The target was an asymmetrical bis(5'-nucleosyl)-tetraphosphatase from an unclassified Cenarchaeum, or possibly one domain of it. Its site spanned strands and neighbouring loops and helices, mixing hydrophobic side chains with positively charged ones.

Target sequence: MIYNMQTSAGVVLYRYDSLDKLFLLLKYPAGHWDFAKGHREVGETNKQAAVREVEEETGIKDVVFVSGFKKRILYSYNYAGRTMRKQVIFFLGHTLEEDVHLSNEHLDYVWLNYEDSLQRVTFDNARRILTSAYRFLHVTTK

The starting minibinder, 91 residues long: MKKSKEYYQKKLDEAQEFLFQFLDEEDRKVAKEFIKENKGKVDSEESFVKATAEAFVEILEKTDNIIKDDFEEQKELAKEHGEAFAQSVLQ

A model of the two together, with the target as the first chain:
């Protein structure tokens, strides 16, 4: 058996709109909504990959990481008769940029508050990541 | 040909070296400590695969700030990933 793991990195990216935090969600070609993420390249750290992917997918360059948040999600799935193994590393980041220049790889984007973002993300793992990020921003400051 | 305890302990060192290519610094610290603490128990293919899979679970447990109840599904996946990785190292 050949171990075959891909590493992707991404950011739960938020900005302020008045007193609200708005989270960025992207619509992927398969039709699901998730955070900005993509494959880590040779020689990159996970944070470097995450920032590069955000810029490539959205044009947003200004990402300030929130210290202490790192979330790992593991996947296994079948593709072309092989078991494929993937990990996605998510960080939490803030931006002052609101304009999105969506890449050709994505169908749509949206900035949504927490509650609407919970409803919009397609998969339970993204929902769990978002809940963790929101709690990190609000509960740990106590 | 049957392999010795020393063979599997050497394989565990090799597994750690390969694994570090995927891991950031925080994850490497967790893996290194776990492997150091458990290396002496590795004496067979079965115990090598188990120790390696447990290192993947340990990385998830120690570096993950996920809420606890999300964790059980991910622990099983970490174990499965670690088992697949261990088999790859033995090839």

All structures and binding effects described here came from computation rather than experiment.

At the start, the binder's Asp24, Glu26 and Asp27 formed salt bridges with target Lys70, and Asp27 also reached target Arg72. The binder's fourth helix lay against the target strand carrying Leu74 and Ser76 and continued past target Arg85 and Tyr3. Each variant mutated the best binder so far, called the incumbent, and was compared with it.

## Variant 1

With isoleucine 59 to alanine, glutamate 73 to lysine and phenylalanine 85 to tyrosine, the binder was expected to bind less tightly. Positions 59 and 73 lost their glancing contacts with target Arg72 and Arg128, respectively, while the new tyrosine rested on target Tyr3 as phenylalanine had. Lysine near an arginine may have been repelled, but the binder also gained packing elsewhere, so the contacts gave no clear explanation.

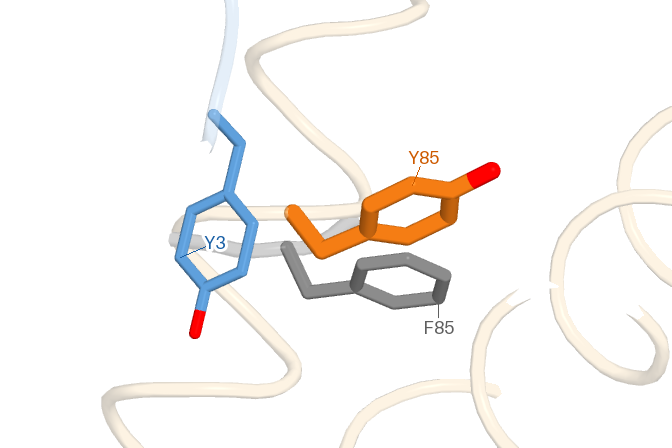
Phenylalanine 85 to tyrosine beside target Tyr3, with the old side chain gray, the new one orange and the target blue. Dashes in these pictures mark polar contacts in a single prediction; only those that persist from model to model count as bonds in the text.

## Variant 2

Benchmarked against the incumbent, the variant with phenylalanine 22 to tryptophan, glutamate 26 to tyrosine and glutamine 74 to lysine ranked far lower for predicted binding. It could not be placed reliably on the target. Binder Glu26 had paired with target Lys70, and binder Gln74 had hydrogen-bonded to the backbone of target Leu74. Removing an acid and adding a base plausibly suited this positive surface poorly.

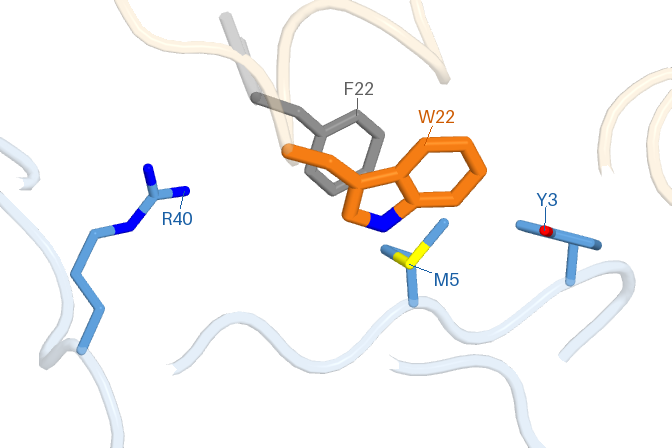
Phenylalanine 22 to tryptophan, with target Tyr3, Met5 and Arg40.

## Variant 3

The bottom line on aspartate 27 to glutamine, glutamate 73 to tryptophan and glutamine 91 to isoleucine was much poorer predicted binding. Binder Asp27's salt bridges to target Lys70 and Arg72 disappeared, and neutral glutamine only grazed the surface. Positions 73 and 91 had little contact before or after, which made the lost charge pairing the likeliest cause.

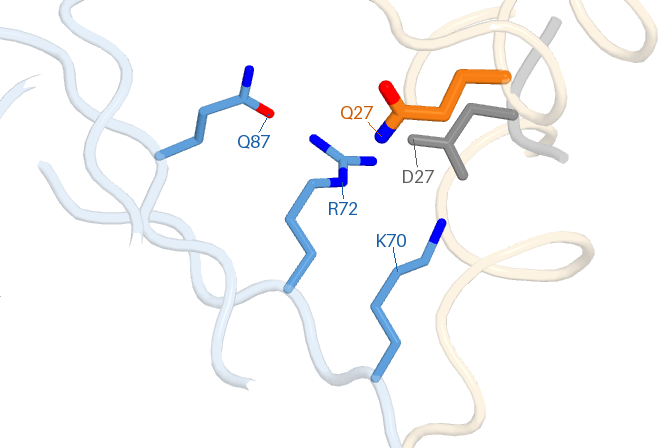
Aspartate 27 to glutamine, with target Lys70, Arg72 and Gln87.

## Variant 4

With phenylalanine 22 to leucine, threonine 63 to valine and glutamate 80 to proline, the binder was expected to bind far less tightly. No dependable model of the complex emerged. Binder Glu80 had hydrogen-bonded to target Ser76 and paired with target Arg85. A proline side chain can do neither, and it may also have distorted the fourth helix.

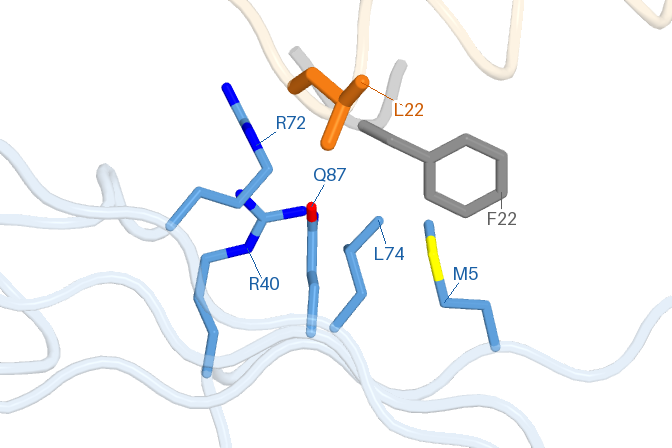
Phenylalanine 22 to leucine, overlaid on the earlier design's pose, with target Met5, Arg40 and Gln87.

## Variant 5

Against the incumbent, the variant with histidine 81 to glutamate, serine 88 to phenylalanine and glutamine 91 to methionine ranked far lower for computed binding. Its position on the target was uncertain. Binder His81 had nestled against target Leu74 and Arg85 while hydrogen-bonding to Ser76 and the Tyr75 backbone. Glutamate probably could not replace that ring, although a bulky residue 88 might also have crowded target Tyr3.

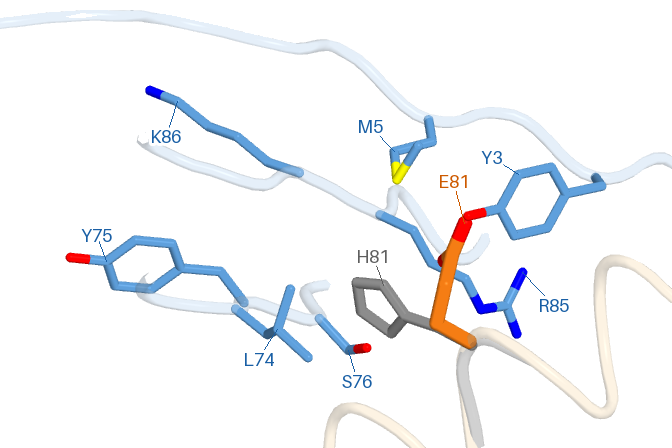
Histidine 81 to glutamate, overlaid on the earlier design's pose, with target Leu74, Tyr75, Ser76 and Arg85.

## Variant 6

For leucine 19 to methionine, phenylalanine 20 to tyrosine and leucine 60 to glutamine, the bottom line was improved predicted binding. Binder Leu60 had simply leaned on target Arg72. Glutamine hydrogen-bonded to that arginine's backbone and side chain and also lay against target Leu74. An amide can both donate and accept hydrogen bonds, which suits an exposed strand. Positions 19 and 20 made no lasting target contact, so Gln60 was the likeliest contributor. All three mutations were carried forward.

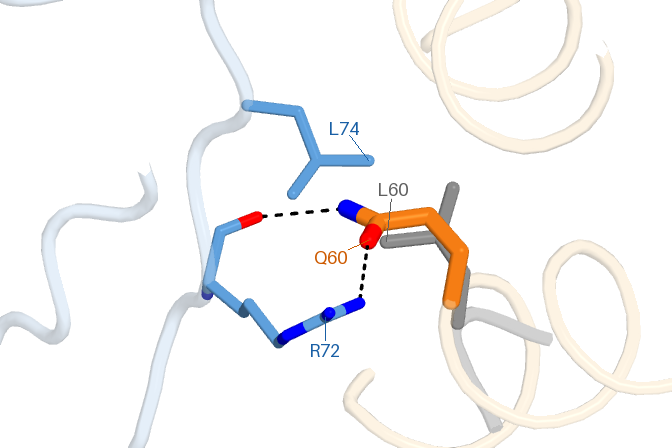
Leucine 60 to glutamine, with target Arg72 and Leu74.

## Variant 7

With isoleucine 67 to valine, leucine 77 to phenylalanine and histidine 81 to isoleucine, the binder was expected to bind much less tightly. Binder Ile81 still met target Leu74 and Arg85 but lacked histidine's hydrogen bonds, and binder Phe77 only brushed that leucine. Binder Glu80 also lost its bond to target Ser76. Since position 67 kept its packing, the damage probably lay along the fourth helix.

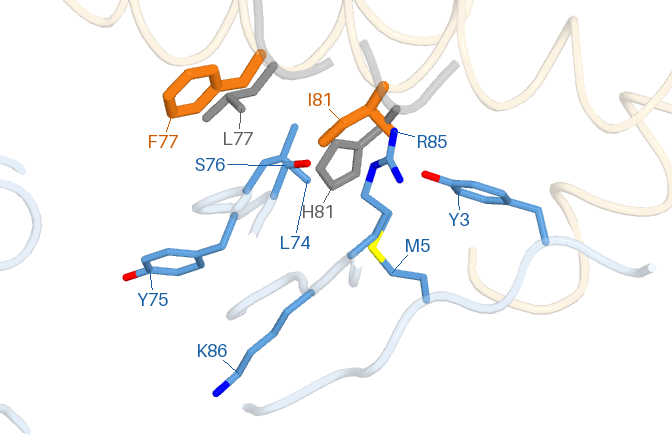
Histidine 81 to isoleucine and leucine 77 to phenylalanine, with target Leu74, Tyr75, Ser76 and Arg85.

## Variant 8

Benchmarked against the incumbent, the variant with glutamine 60 to isoleucine, asparagine 65 to aspartate and phenylalanine 71 to tyrosine ranked lower for predicted binding. Binder Ile60 sat against target Arg72 and Leu74 without glutamine's hydrogen bonds, while the other mutated positions hardly engaged the target. This suggested that packing alone was a poor substitute at position 60.

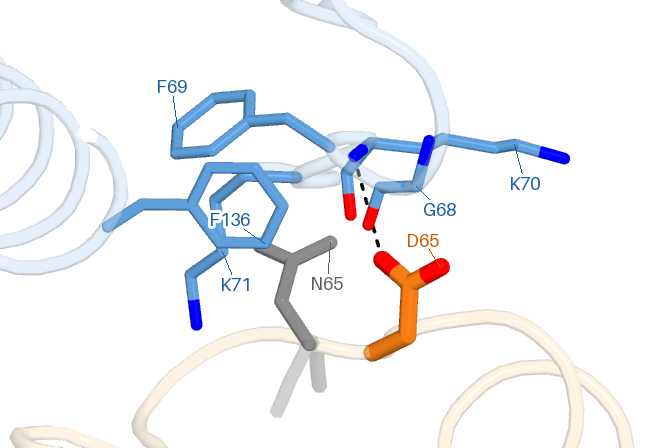
Asparagine 65 to aspartate, with target Gly68, Phe69, Lys70 and Lys71.

## Variant 9

The bottom line on phenylalanine 22 to methionine, aspartate 24 to lysine and glutamine 60 to methionine was far poorer predicted binding. No trustworthy placement was found, leaving only the old contacts as clues. The mutations removed a ring that had rested on target Tyr3 and Met5, reversed a charge facing target Lys70 and took away the amide bonded to target Arg72. Any of these could have mattered.

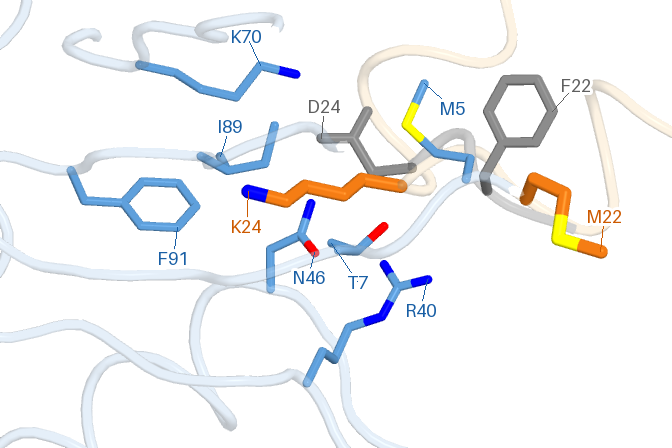
Phenylalanine 22 to methionine and aspartate 24 to lysine, overlaid on the earlier design's pose, with target Met5, Arg40, Asn46 and Lys70.

## Variant 10

With aspartate 24 to tyrosine, asparagine 65 to aspartate and isoleucine 67 to leucine, the binder was expected to bind less tightly. Binder Asp24 had hydrogen-bonded to target Asn46 and paired with target Lys70, whereas tyrosine found no stable partner. Position 67 also lost its packing against target Arg135. The result was consistent with a preference for an acid at position 24.

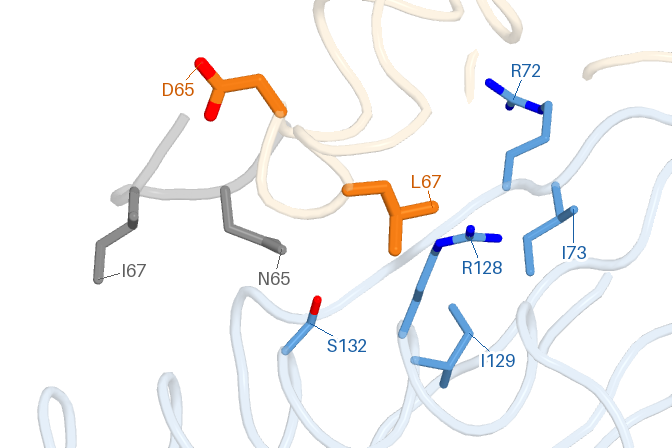
Isoleucine 67 to leucine and asparagine 65 to aspartate, with the old binder overlaid on the new pose near target Arg128, Ile129 and Ser132.

## Variant 11

Compared with the incumbent, the variant with serine 44 to aspartate, glutamate 72 to proline and leucine 77 to isoleucine ranked higher for predicted binding. Binder Ile77 kept the contact with target Leu74 and added Tyr75, perhaps because branching nearer the backbone fitted this strand better. Binder Pro72 sat at the start of the fourth helix, where proline is often tolerated, and nearby Asp70 gained a backbone hydrogen bond to target Arg128 and a salt bridge to target Arg135. Position 44 stayed clear of the interface. All three mutations were kept, though their separate effects were unknown.

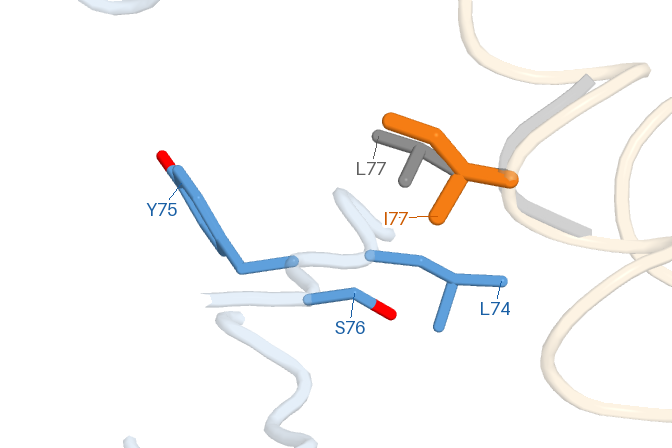
Leucine 77 to isoleucine, with target Leu74, Tyr75 and Ser76.

## Variant 12

For aspartate 27 to phenylalanine, alanine 84 to methionine and glutamine 87 to asparagine, the bottom line was much poorer computed binding. Binder Phe27 lay against target Arg72, but its predecessor's salt bridges were gone. Binder Met84 met target Arg85 as alanine had, and position 87 remained unengaged. Several recently gained contacts also vanished, though the missing acid was again a likely cause.

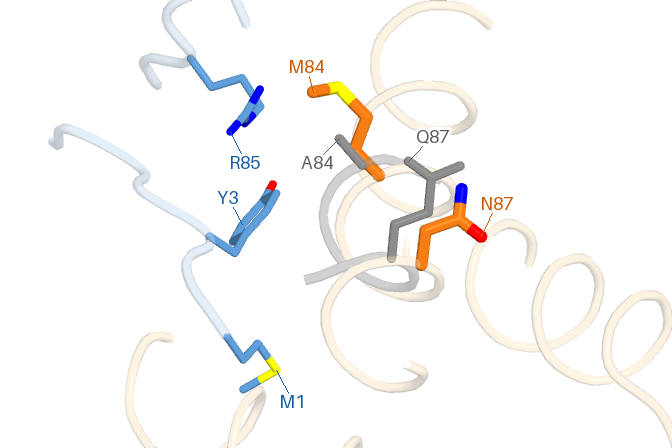
Alanine 84 to methionine and glutamine 87 to asparagine, with target Met1, Tyr3 and Arg85.

## Variant 13

With glutamine 60 to valine, isoleucine 77 to leucine and alanine 84 to phenylalanine, the binder was expected to bind less tightly. Position 60 lost its hydrogen bonds to target Arg72, and position 77 no longer reached target Tyr75. Binder Phe84 added packing against target Tyr3, but this and other new contacts apparently did not offset the losses along the strand.

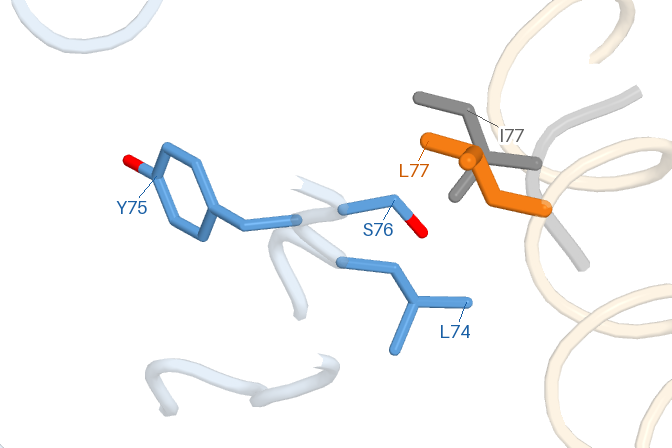
Isoleucine 77 to leucine, with target Leu74, Tyr75 and Ser76.

## Variant 14

Benchmarked against the incumbent, the variant with glutamine 60 to isoleucine, aspartate 64 to glutamate and alanine 84 to glycine ranked far lower for predicted binding. Binder Glu64 gained a hydrogen bond to the backbone of target Arg72, but position 60 lost its own bonds there. Glycine, lacking alanine's methyl group, scarcely reached target Arg85 and may have loosened the fourth helix.

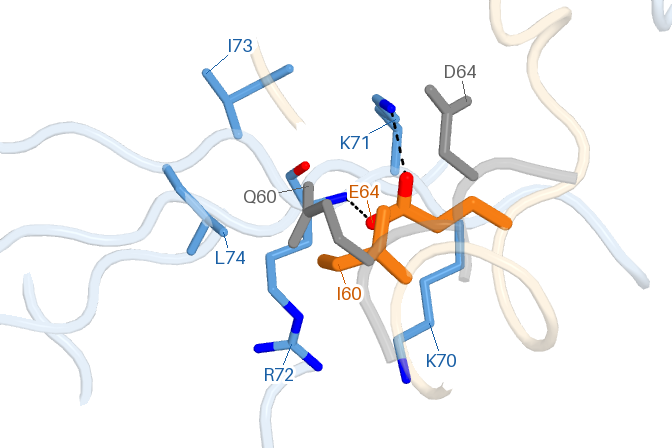
Aspartate 64 to glutamate and glutamine 60 to isoleucine, with target Lys71, Arg72 and Leu74.

## Variant 15

The bottom line on glutamate 26 to proline, isoleucine 67 to leucine and alanine 84 to proline was far poorer predicted binding. Binder positions 24 and 26 lost their salt bridges to target Lys70, and position 27 lost its bridge to target Arg72. Binder Leu67 only skimmed target Arg135. Although binder Pro84 still met target Arg85, binder Glu80 lost its bond to target Ser76, possibly because proline strained the helix.

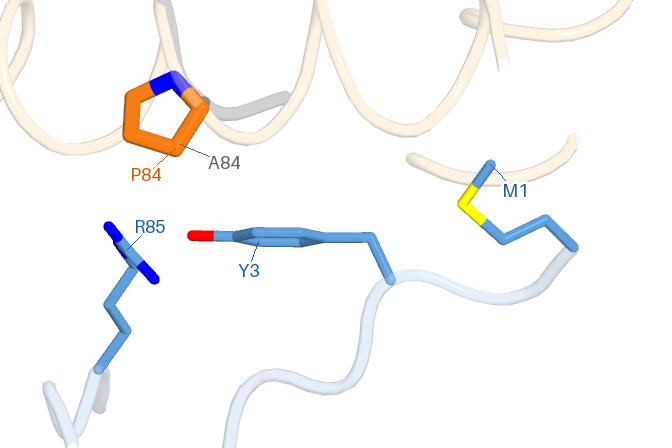
Alanine 84 to proline, with target Met1, Tyr3 and Arg85.

## Variant 16

With phenylalanine 56 to glutamine, isoleucine 66 to glutamine and glutamine 91 to threonine, the binder was expected to bind more tightly. Binder Ile66, in a loop, had rested on target Phe136. Glutamine instead hydrogen-bonded to target Ser132 and Arg135 and lay along that arginine. Positions 56 and 91 were peripheral, so these bonds plausibly drove the gain, despite the loss of binder Ile67's packing and binder His81's side-chain bond to target Tyr3. All three mutations were retained.

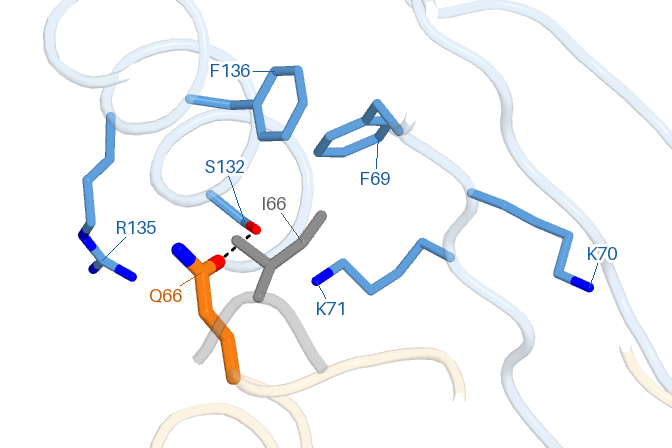
Isoleucine 66 to glutamine, with target Ser132, Arg135 and Phe136.

## What the target favored

Variant 16 was the overall best and ranked far above the start for predicted binding. It combined its own mutations with those of variants 6 and 11.

Final sequence: MKKSKEYYQKKLDEAQEFMYQFLDEEDRKVAKEFIKENKGKVDDEESFVKATAEAQVEIQEKTDNQIKDDFPEQKEIAKEHGEAFAQSVLT

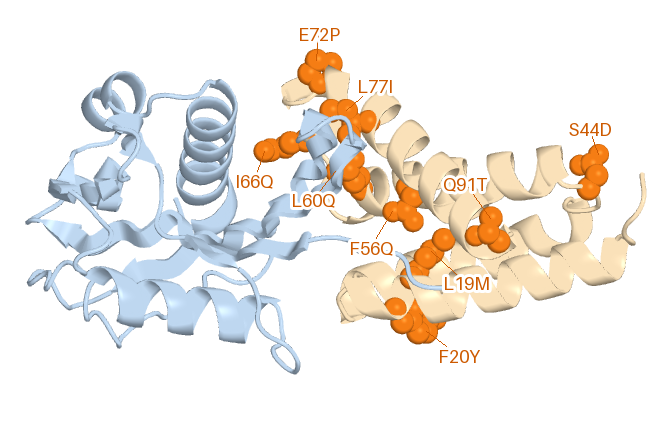
The final complex, with the target pale blue, the binder pale orange and side chains that differ from the start as orange spheres.

Because mutations always came in groups, each positional preference remained an inference. Along the target strand from Arg72 to Ser76, the predictions favored hydrogen bonding combined with close packing. The binder supplied this through glutamine at 60 and 74, isoleucine at 77 and histidine at 81, with glutamate at 80 linking target Ser76 and Arg85.

Around that core, they favored binder acids at 24, 26 and 27 facing target Lys70 and Arg72, and glutamine at 66 facing target Ser132 and Arg135. The best binder also kept phenylalanine at 22 and 85 against target Tyr3, and a small alanine at 84 against target Arg85.

The predictions disfavored designs that neutralized or reversed those acids, put hydrophobic side chains at binder position 60, replaced its Phe22, His81 or Ala84, or placed proline or glycine in the middle of its fourth helix.